The target is a thioesterase family protein from Corynebacterium.

Target sequence: MHSHPKIGDTVEHVYTVRNDKMVPDLFPESEEYRAMPRVFATGFMVGLLEWAAINALKPHLESSEDSLGTVVDIKHSAPTPAGATLTVTAQCVTSAPPYFEWRVTAVDGDGDVAADGLHGRNVIEVERFLRRVDAKAERLVGNS

Starting nanobody sequence: EVQLVESGGGLVQAGGSLRLSCVASGITISDRLMAWYRQPPGNERDWVATILDDGTQYADSVKGRFTVSRDNAKNTLYLQMNSLEPEDTATYYCWDQLENIWGQGTLVTVSS

Modelled complex:
């Protein structure tokens, strides 16, 4: 990293919930999920909160670097329909390179808090990381 | 219960060296993200160094002078501090990211 976020640094990310991000869309192969109500899925909400933190890190990364989510500690407390807009705020609360953590909050157009919590990410060297993943894939998918 | 206990602080002259230790109990420190922070008198706690797996990172103000390491057999994190400056005077804390716990700190005073 050529720089890093500091505690208190805040970014904002605005997202209009797409029709293909509903609970039934999370695991299309699952009969159980396909039968569930159509509201913005908790799994996609986690991704949205991560996205704000990804944006917070992006300006600090070298071209060989990226980040991966490591901590997800959130409450998803209000439903969001397709077409509604969420404003996500990510405020840095921990800065210990290569680890960073944000308070992440999603608020809708009514001012309701849809999600709030903590999200942690590690910065990695992509090529080195992918070599570790490939080695693990050989152990788990390729047999002894 | 998880505990981190720092030691090795004290008074040292500028240009000197000191090694801090952080002994962990209730966790195994190998392969964890752990860090050293410091709190200068009257100031906020500042990040100093991080260790994760075999990787280490350092604040610009200490790079080249400080080295973080761990001894898995002793379940201990170290901070080797060389070429100490008066600006390095602080209470030093170790931190475990996964449990989000801190030690009680060890005071380092660097005299000019």
């Amino acid at each position: 990293m050529h720089s890093h976020p500091k505690i208190g640094d805040t970014v904002e990310h605005v997202y209009t919930v797409r029709n293909d991000k509903m609970v039934p869309d999370l695991f299309p192969e699952s009969e159980e999920y396909r039968a569930m109500p159509r509201v913005f899925a908790t799994g996609f909400m986690v991704g949205l909160l991560e996205w704000a933190a990804i944006n917070a890190l992006k300006p600090h990364l070298e071209s060989s670097e990226d980040s991966l989510g490591t901590v997800v500690d959130i409450k998803h407390s209000a439903p969001t329909p397709a077409g509604a807009t969420l404003t996500v705020t990510a405020q840095c609360v921990t800065s210990a390179p290569p680890y960073f953590e944000w308070r992440v909050t999603a608020v809708d157009g009514d001012g309701d808090v849809a999600a709030d919590g903590l999200h942690g990410r590690n910065v990695i060297e992509v090529e080195r990381f992918l070599r570790r993943v490939d080695a693990k894939a050989e152990r788990l998918v390729g047999n002894s | 219960e998880v505990q981190l206990v720092e030691s090795g602080g004290g008074l040292v002259q500028a240009g000197g060296s000191l090694r801090l230790s952080c002994v962990a109990s209730g966790i195994t420190i190998s392969d964890r993200l752990m860090a050293w922070y410091r709190q200068p008198p009257g100031n906020e706690r500042d990040w100093v160094a991080t260790i994760l797996d075999d990787g280490t990172q350092y604040a610009d103000s200490v790079k080249g002078r400080f080295t973080v390491s761990r001894d898995n057999a002793k379940n201990t994190l170290y901070l080797q501090m060389n070429s100490l400056e008066p600006e390095d005077t602080a209470t030093y804390y170790c931190w475990d990211q996964l449990e989000n716990i801190w030690g009680q700190g060890t005071l380092v005073t660097v005299s000019s």

All structures and effects described here are computed, and none has been confirmed by experiment.

## Mutant 1: Leu33Lys + Thr50Leu

The starting nanobody serves as the current lead. Its Leu33, in CDR1, rests against target Tyr99, while Thr50, in CDR2, hydrogen-bonds to the backbone of target Ala96 and Pro97 and contacts Pro97 and Pro98. Introducing lysine and leucine is predicted to be deleterious. No reliable binding pose emerges, although leucine plainly lacks threonine's hydrogen-bonding hydroxyl.

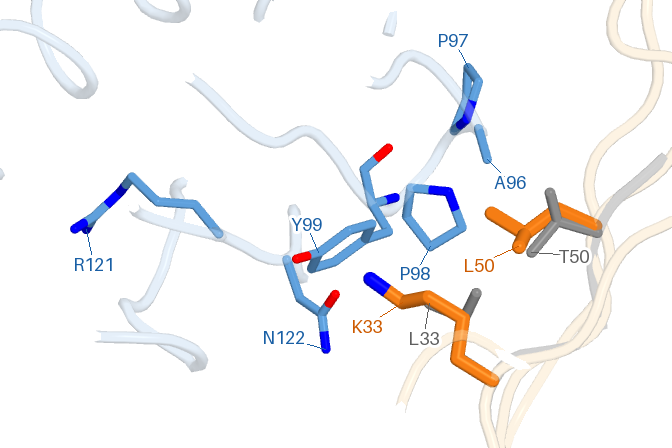
Leu33Lys + Thr50Leu overlaid on the lead's pose near target Ala96 to Tyr99, with old side chains gray, new ones orange and target residues blue. Only one of the repeated predictions is pictured each time, with dashes for its possible hydrogen bonds; some don't hold up in repeat predictions, and the text doesn't count them.

## Mutant 2: Leu33Phe + Thr50Ile

An aromatic ring replaces the leucine beside target Tyr99, and isoleucine replaces the backbone-bonding threonine. Predicted binding is weaker, and the nanobody's placement is uncertain. Isoleucine keeps threonine's branching without its hydroxyl, but either change could be responsible.

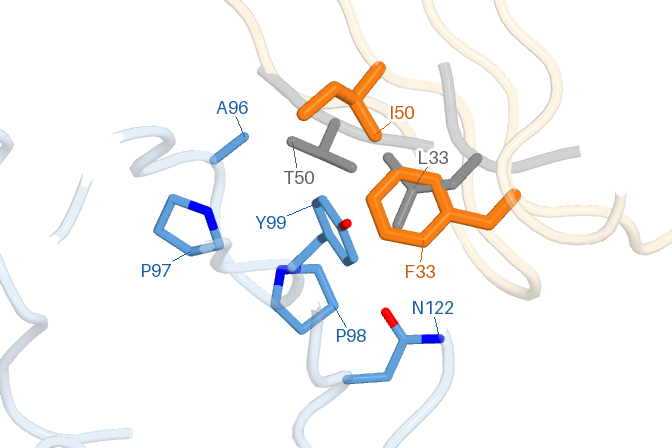
Leu33Phe + Thr50Ile beside target Ala96 to Tyr99.

## Mutant 3: Thr50Leu + Leu52Asn

Leucine at the backbone-bonding position is now paired with a change to CDR2 Leu52, which only grazes target Pro98 and Asn122. By the model, this mutant is less likely to bind. It yields no trustworthy structure from which to judge the asparagine.

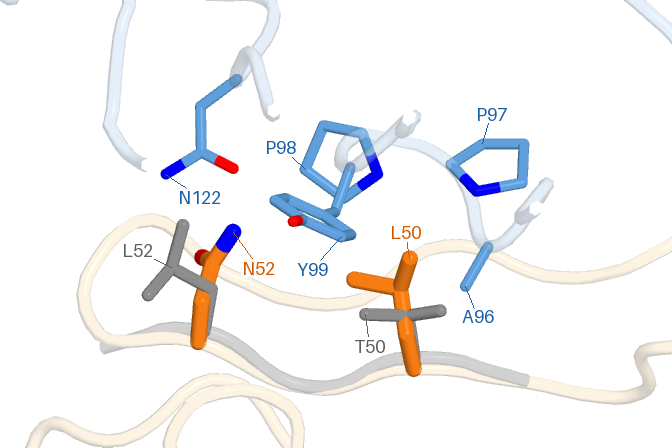
Thr50Leu + Leu52Asn overlaid on the lead's pose near target Pro97, Pro98 and Asn122.

## Mutant 4: Leu33Ser + Thr50Ile

The side chain against target Tyr99 becomes small and polar, and the one bonded to the target backbone becomes nonpolar. The pair is predicted to diminish binding. Contacts cannot be assigned, but both packing and hydrogen bonding may suffer.

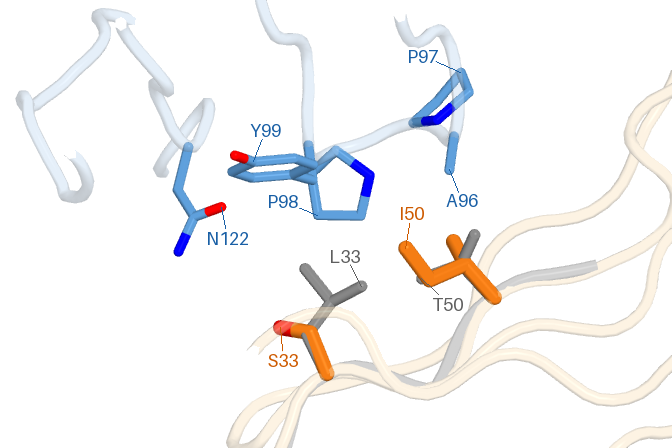
Leu33Ser + Thr50Ile overlaid on the lead's pose near target Ala96 to Tyr99.

## Mutant 5: Thr50Leu

Only the threonine bonded to target Ala96 and Pro97 changes. This is predicted to be deleterious and leaves the pose unresolved. Thr50Leu therefore carries a cost by itself, probably because a bulkier, nonpolar side chain cannot satisfy the target's exposed backbone groups.

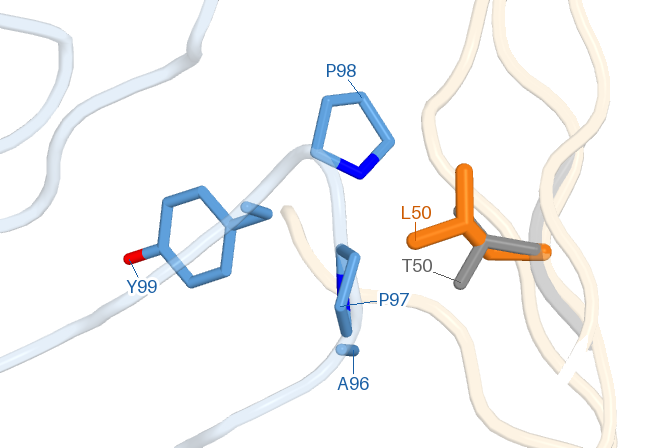
Thr50Leu overlaid on the lead's pose near target Ala96 to Tyr99.

## Mutant 6: Leu33Glu + Leu52Gln

Thr50 stays, while the leucines against target Tyr99 and near Pro98 and Asn122 become charged and polar, respectively. Predicted binding weakens, with no dependable pose. Burying a carboxylate against the tyrosine ring could be costly, though its effect is not isolated.

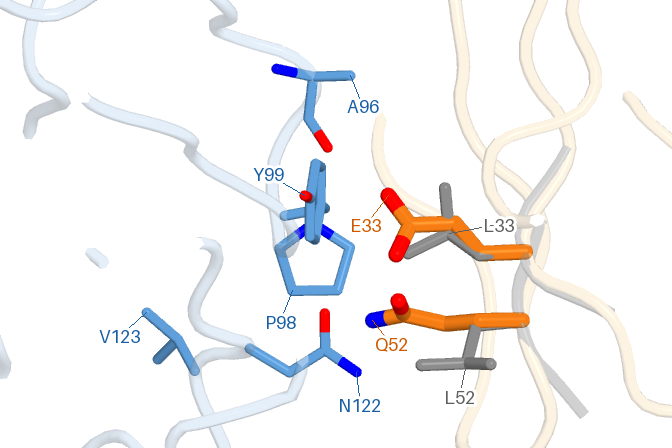
Leu33Glu + Leu52Gln overlaid on the lead's pose near target Pro98, Tyr99 and Asn122.

## Mutant 7: Leu33Trp + Gln97Val

Both original nanobody residues touch target Tyr99, and Gln97, in CDR3, also hydrogen-bonds to it. The model finds the mutant less likely to bind and cannot place it with confidence. Crowding by tryptophan and loss of the glutamine amide are both plausible causes.

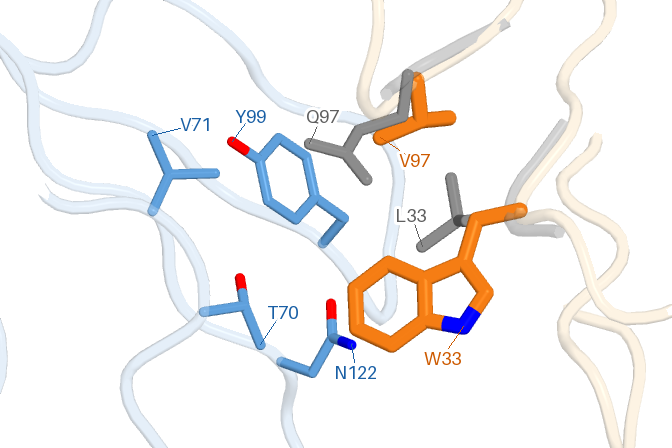
Leu33Trp + Gln97Val overlaid on the lead's pose near target Val71, Tyr99 and Asn122.

## Mutant 8: Leu52Trp

In the current lead, still the starting nanobody, Leu52 scarcely reaches target Pro98 and Asn122. Tryptophan here is predicted to boost binding, and the mutant becomes the current lead.

Trp52 lies against Pro98. Elsewhere, nanobody Asp54 gains a salt bridge to target Arg128, while nanobody Gln57 loses contact with Pro98. The larger indole probably spans a gap left by leucine, and aromatic faces pair well with proline rings.

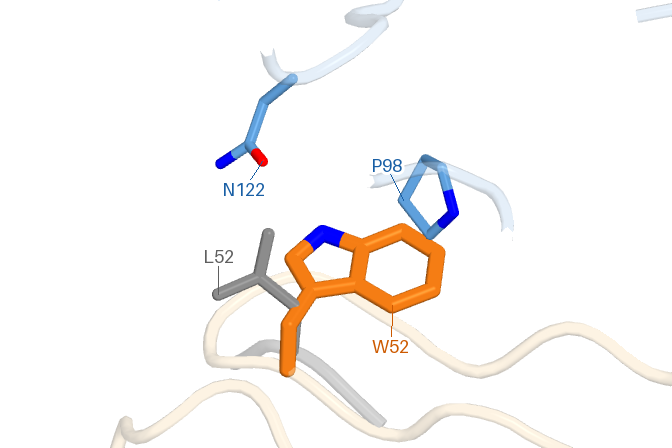
Leu52Trp beside target Pro98 and Asn122.

## Mutant 9: Gly55Met

Gly55, in CDR2, has no persistent contact with the target. Methionine is predicted to be deleterious, and it finds no steady partner either. Nanobody Trp52 adds contacts with target Asn122 and Ile124, but Asp54 loses a salt bridge to target Arg132. The effect may be indirect, with glycine allowing a loop shape that positions the aspartate.

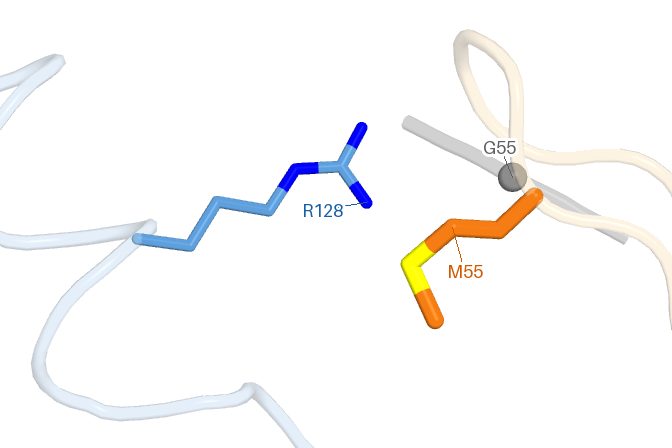
Gly55Met with target Arg128.

## Mutant 10: Trp52Asp

A short, acidic side chain replaces the indole on target Pro98. Predicted binding is weaker. Asp52 merely brushes Pro98 and Asn122, and although nanobody Thr50 gains packing against target Pro97, this apparently cannot make up for the missing aromatic surface.

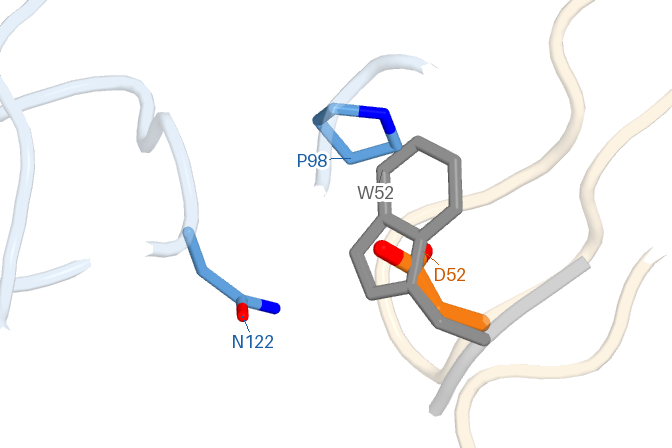
Trp52Asp beside target Pro98 and Asn122.

## Mutant 11: Trp95Asn

Trp95, in CDR3, sits against the target's strand residues Thr94 and Tyr99. Asparagine is predicted to diminish binding sharply. No credible pose remains, suggesting that the broad indole is an anchor that a small amide cannot replace.

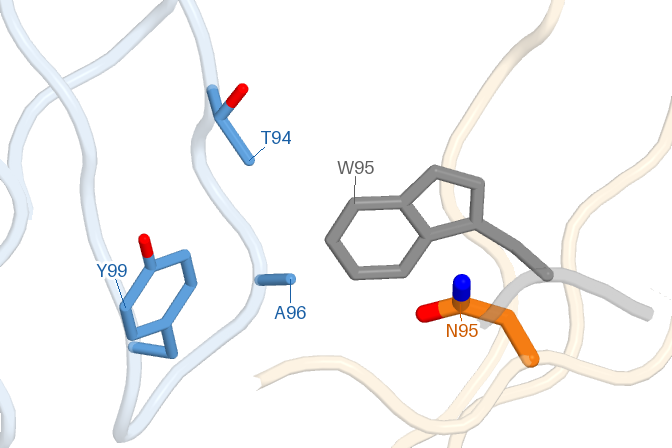
Trp95Asn beside target Thr94, Ala96 and Tyr99.

## Mutant 12: Ser30Gly + Gln57Trp

Ser30, in CDR1, makes no lasting target contact, and Gln57, in CDR2, touches target Pro97. Together the changes are predicted to be strongly beneficial, and both join Trp52 in the current lead.

Trp57 covers Pro97 and Pro98, while Gly30 has no steady partner. Nanobody Leu33, Thr50 and Trp52 gain packing against target Pro98, Pro97 and Asn122, respectively, though framework Tyr37 loses its hydrogen bond to the backbone of target Ser95. Fuller enclosure of the prolines is the likeliest explanation, but neither change is tested alone, and glycine could help by altering CDR1's shape.

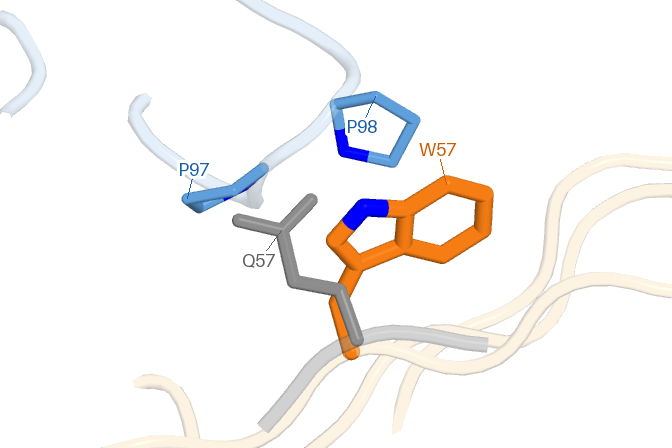
Gln57Trp beside target Pro97 and Pro98.

## Mutant 13: Leu33Asn + Trp57Leu

Nanobody Leu33 now contacts target Pro98 and Tyr99, and Trp57 lies across both prolines. With asparagine and leucine in their places, predicted binding is much weaker. The pose is uncertain, but stripping nonpolar surface from around the proline loop could account for the loss.

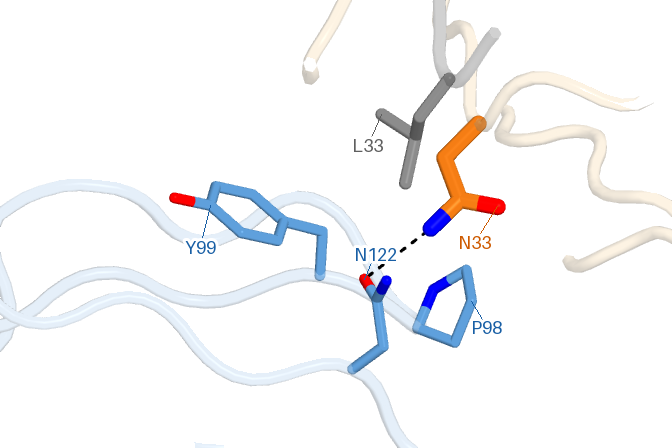
Leu33Asn beside target Pro98, Tyr99 and Asn122.

## Mutant 14: Thr50Pro + Gln97Lys

Nanobody Thr50 touches both target prolines and bonds to the Pro97 backbone, while nanobody Gln97 leans on target Tyr99. By the model, this mutant is far less likely to bind, and its placement is unreliable. Proline removes the hydroxyl and may distort the nanobody backbone, while lysine adds a charge; their contributions cannot be separated.

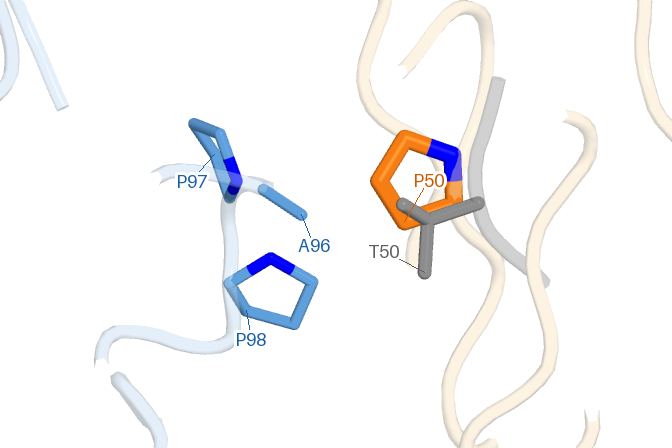
Thr50Pro beside target Ala96, Pro97 and Pro98.

## Mutant 15: Trp95Phe

A smaller aromatic ring replaces the tryptophan against target Tyr99. The change is predicted to be deleterious, so the current lead stands. Phe95 makes no sustained target contact. Nanobody Leu98 now meets Tyr99, but Leu33 and Thr50 lose their packing against target Pro98 and Pro97, respectively. Aromatic character alone seems insufficient without the indole's reach.

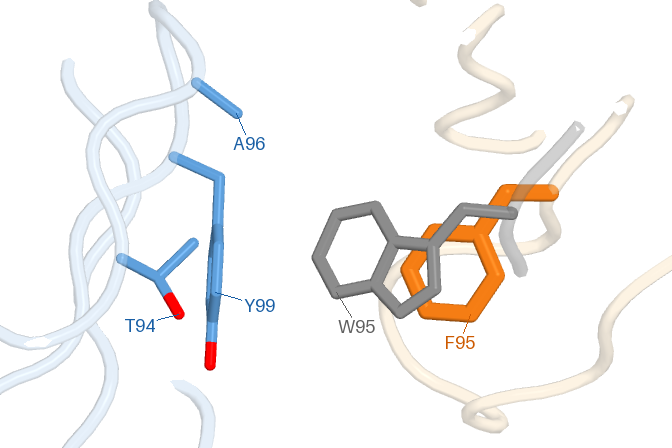
Trp95Phe with target Thr94, Ala96 and Tyr99.

## What the predictions favor

The best design is mutant 12, carrying Ser30Gly + Leu52Trp + Gln57Trp. Its interface is modelled with confidence, and its predicted binding is much stronger than that of the starting nanobody.

Final sequence: EVQLVESGGGLVQAGGSLRLSCVASGITIGDRLMAWYRQPPGNERDWVATIWDDGTWYADSVKGRFTVSRDNAKNTLYLQMNSLEPEDTATYYCWDQLENIWGQGTLVTVSS

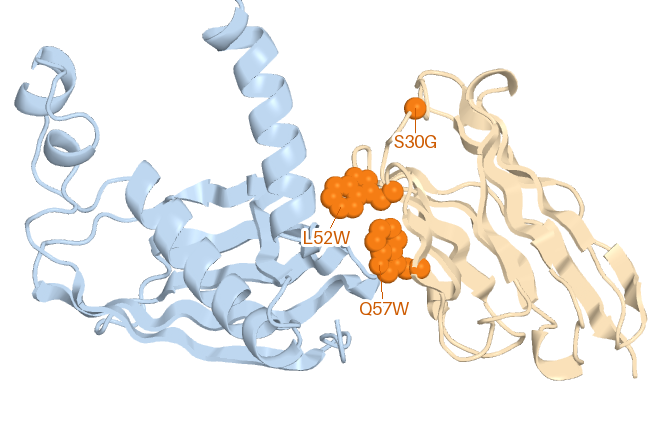
The final complex, with the target pale blue, the nanobody pale orange and the changes Ser30Gly + Leu52Trp + Gln57Trp as orange spheres.

The predictions favor a binder that surrounds target Pro97, Pro98 and Tyr99 with broad nonpolar surfaces. Tryptophans at nanobody positions 52 and 57 cover the prolines, with Trp52 extending to target Asn122 and Ile124, and framework Trp47 meeting target Ala96 and Pro97. Nanobody Trp95, Leu33 and Gln97 gather around Tyr99, though the last two are only ever changed alongside other residues.

Polar contacts complete the modelled interface. Position 50 appears to need a small hydrogen-bonding side chain, as threonine provides, and nanobody Asp53 and Asp54 pair with the target's helical Arg132 and Arg128, respectively. The predictions argue against shrinking the tryptophans at 52 or 95, replacing the Thr50 hydroxyl with nonpolar bulk, or treating Gly55 as freely changeable because it lacks a target contact.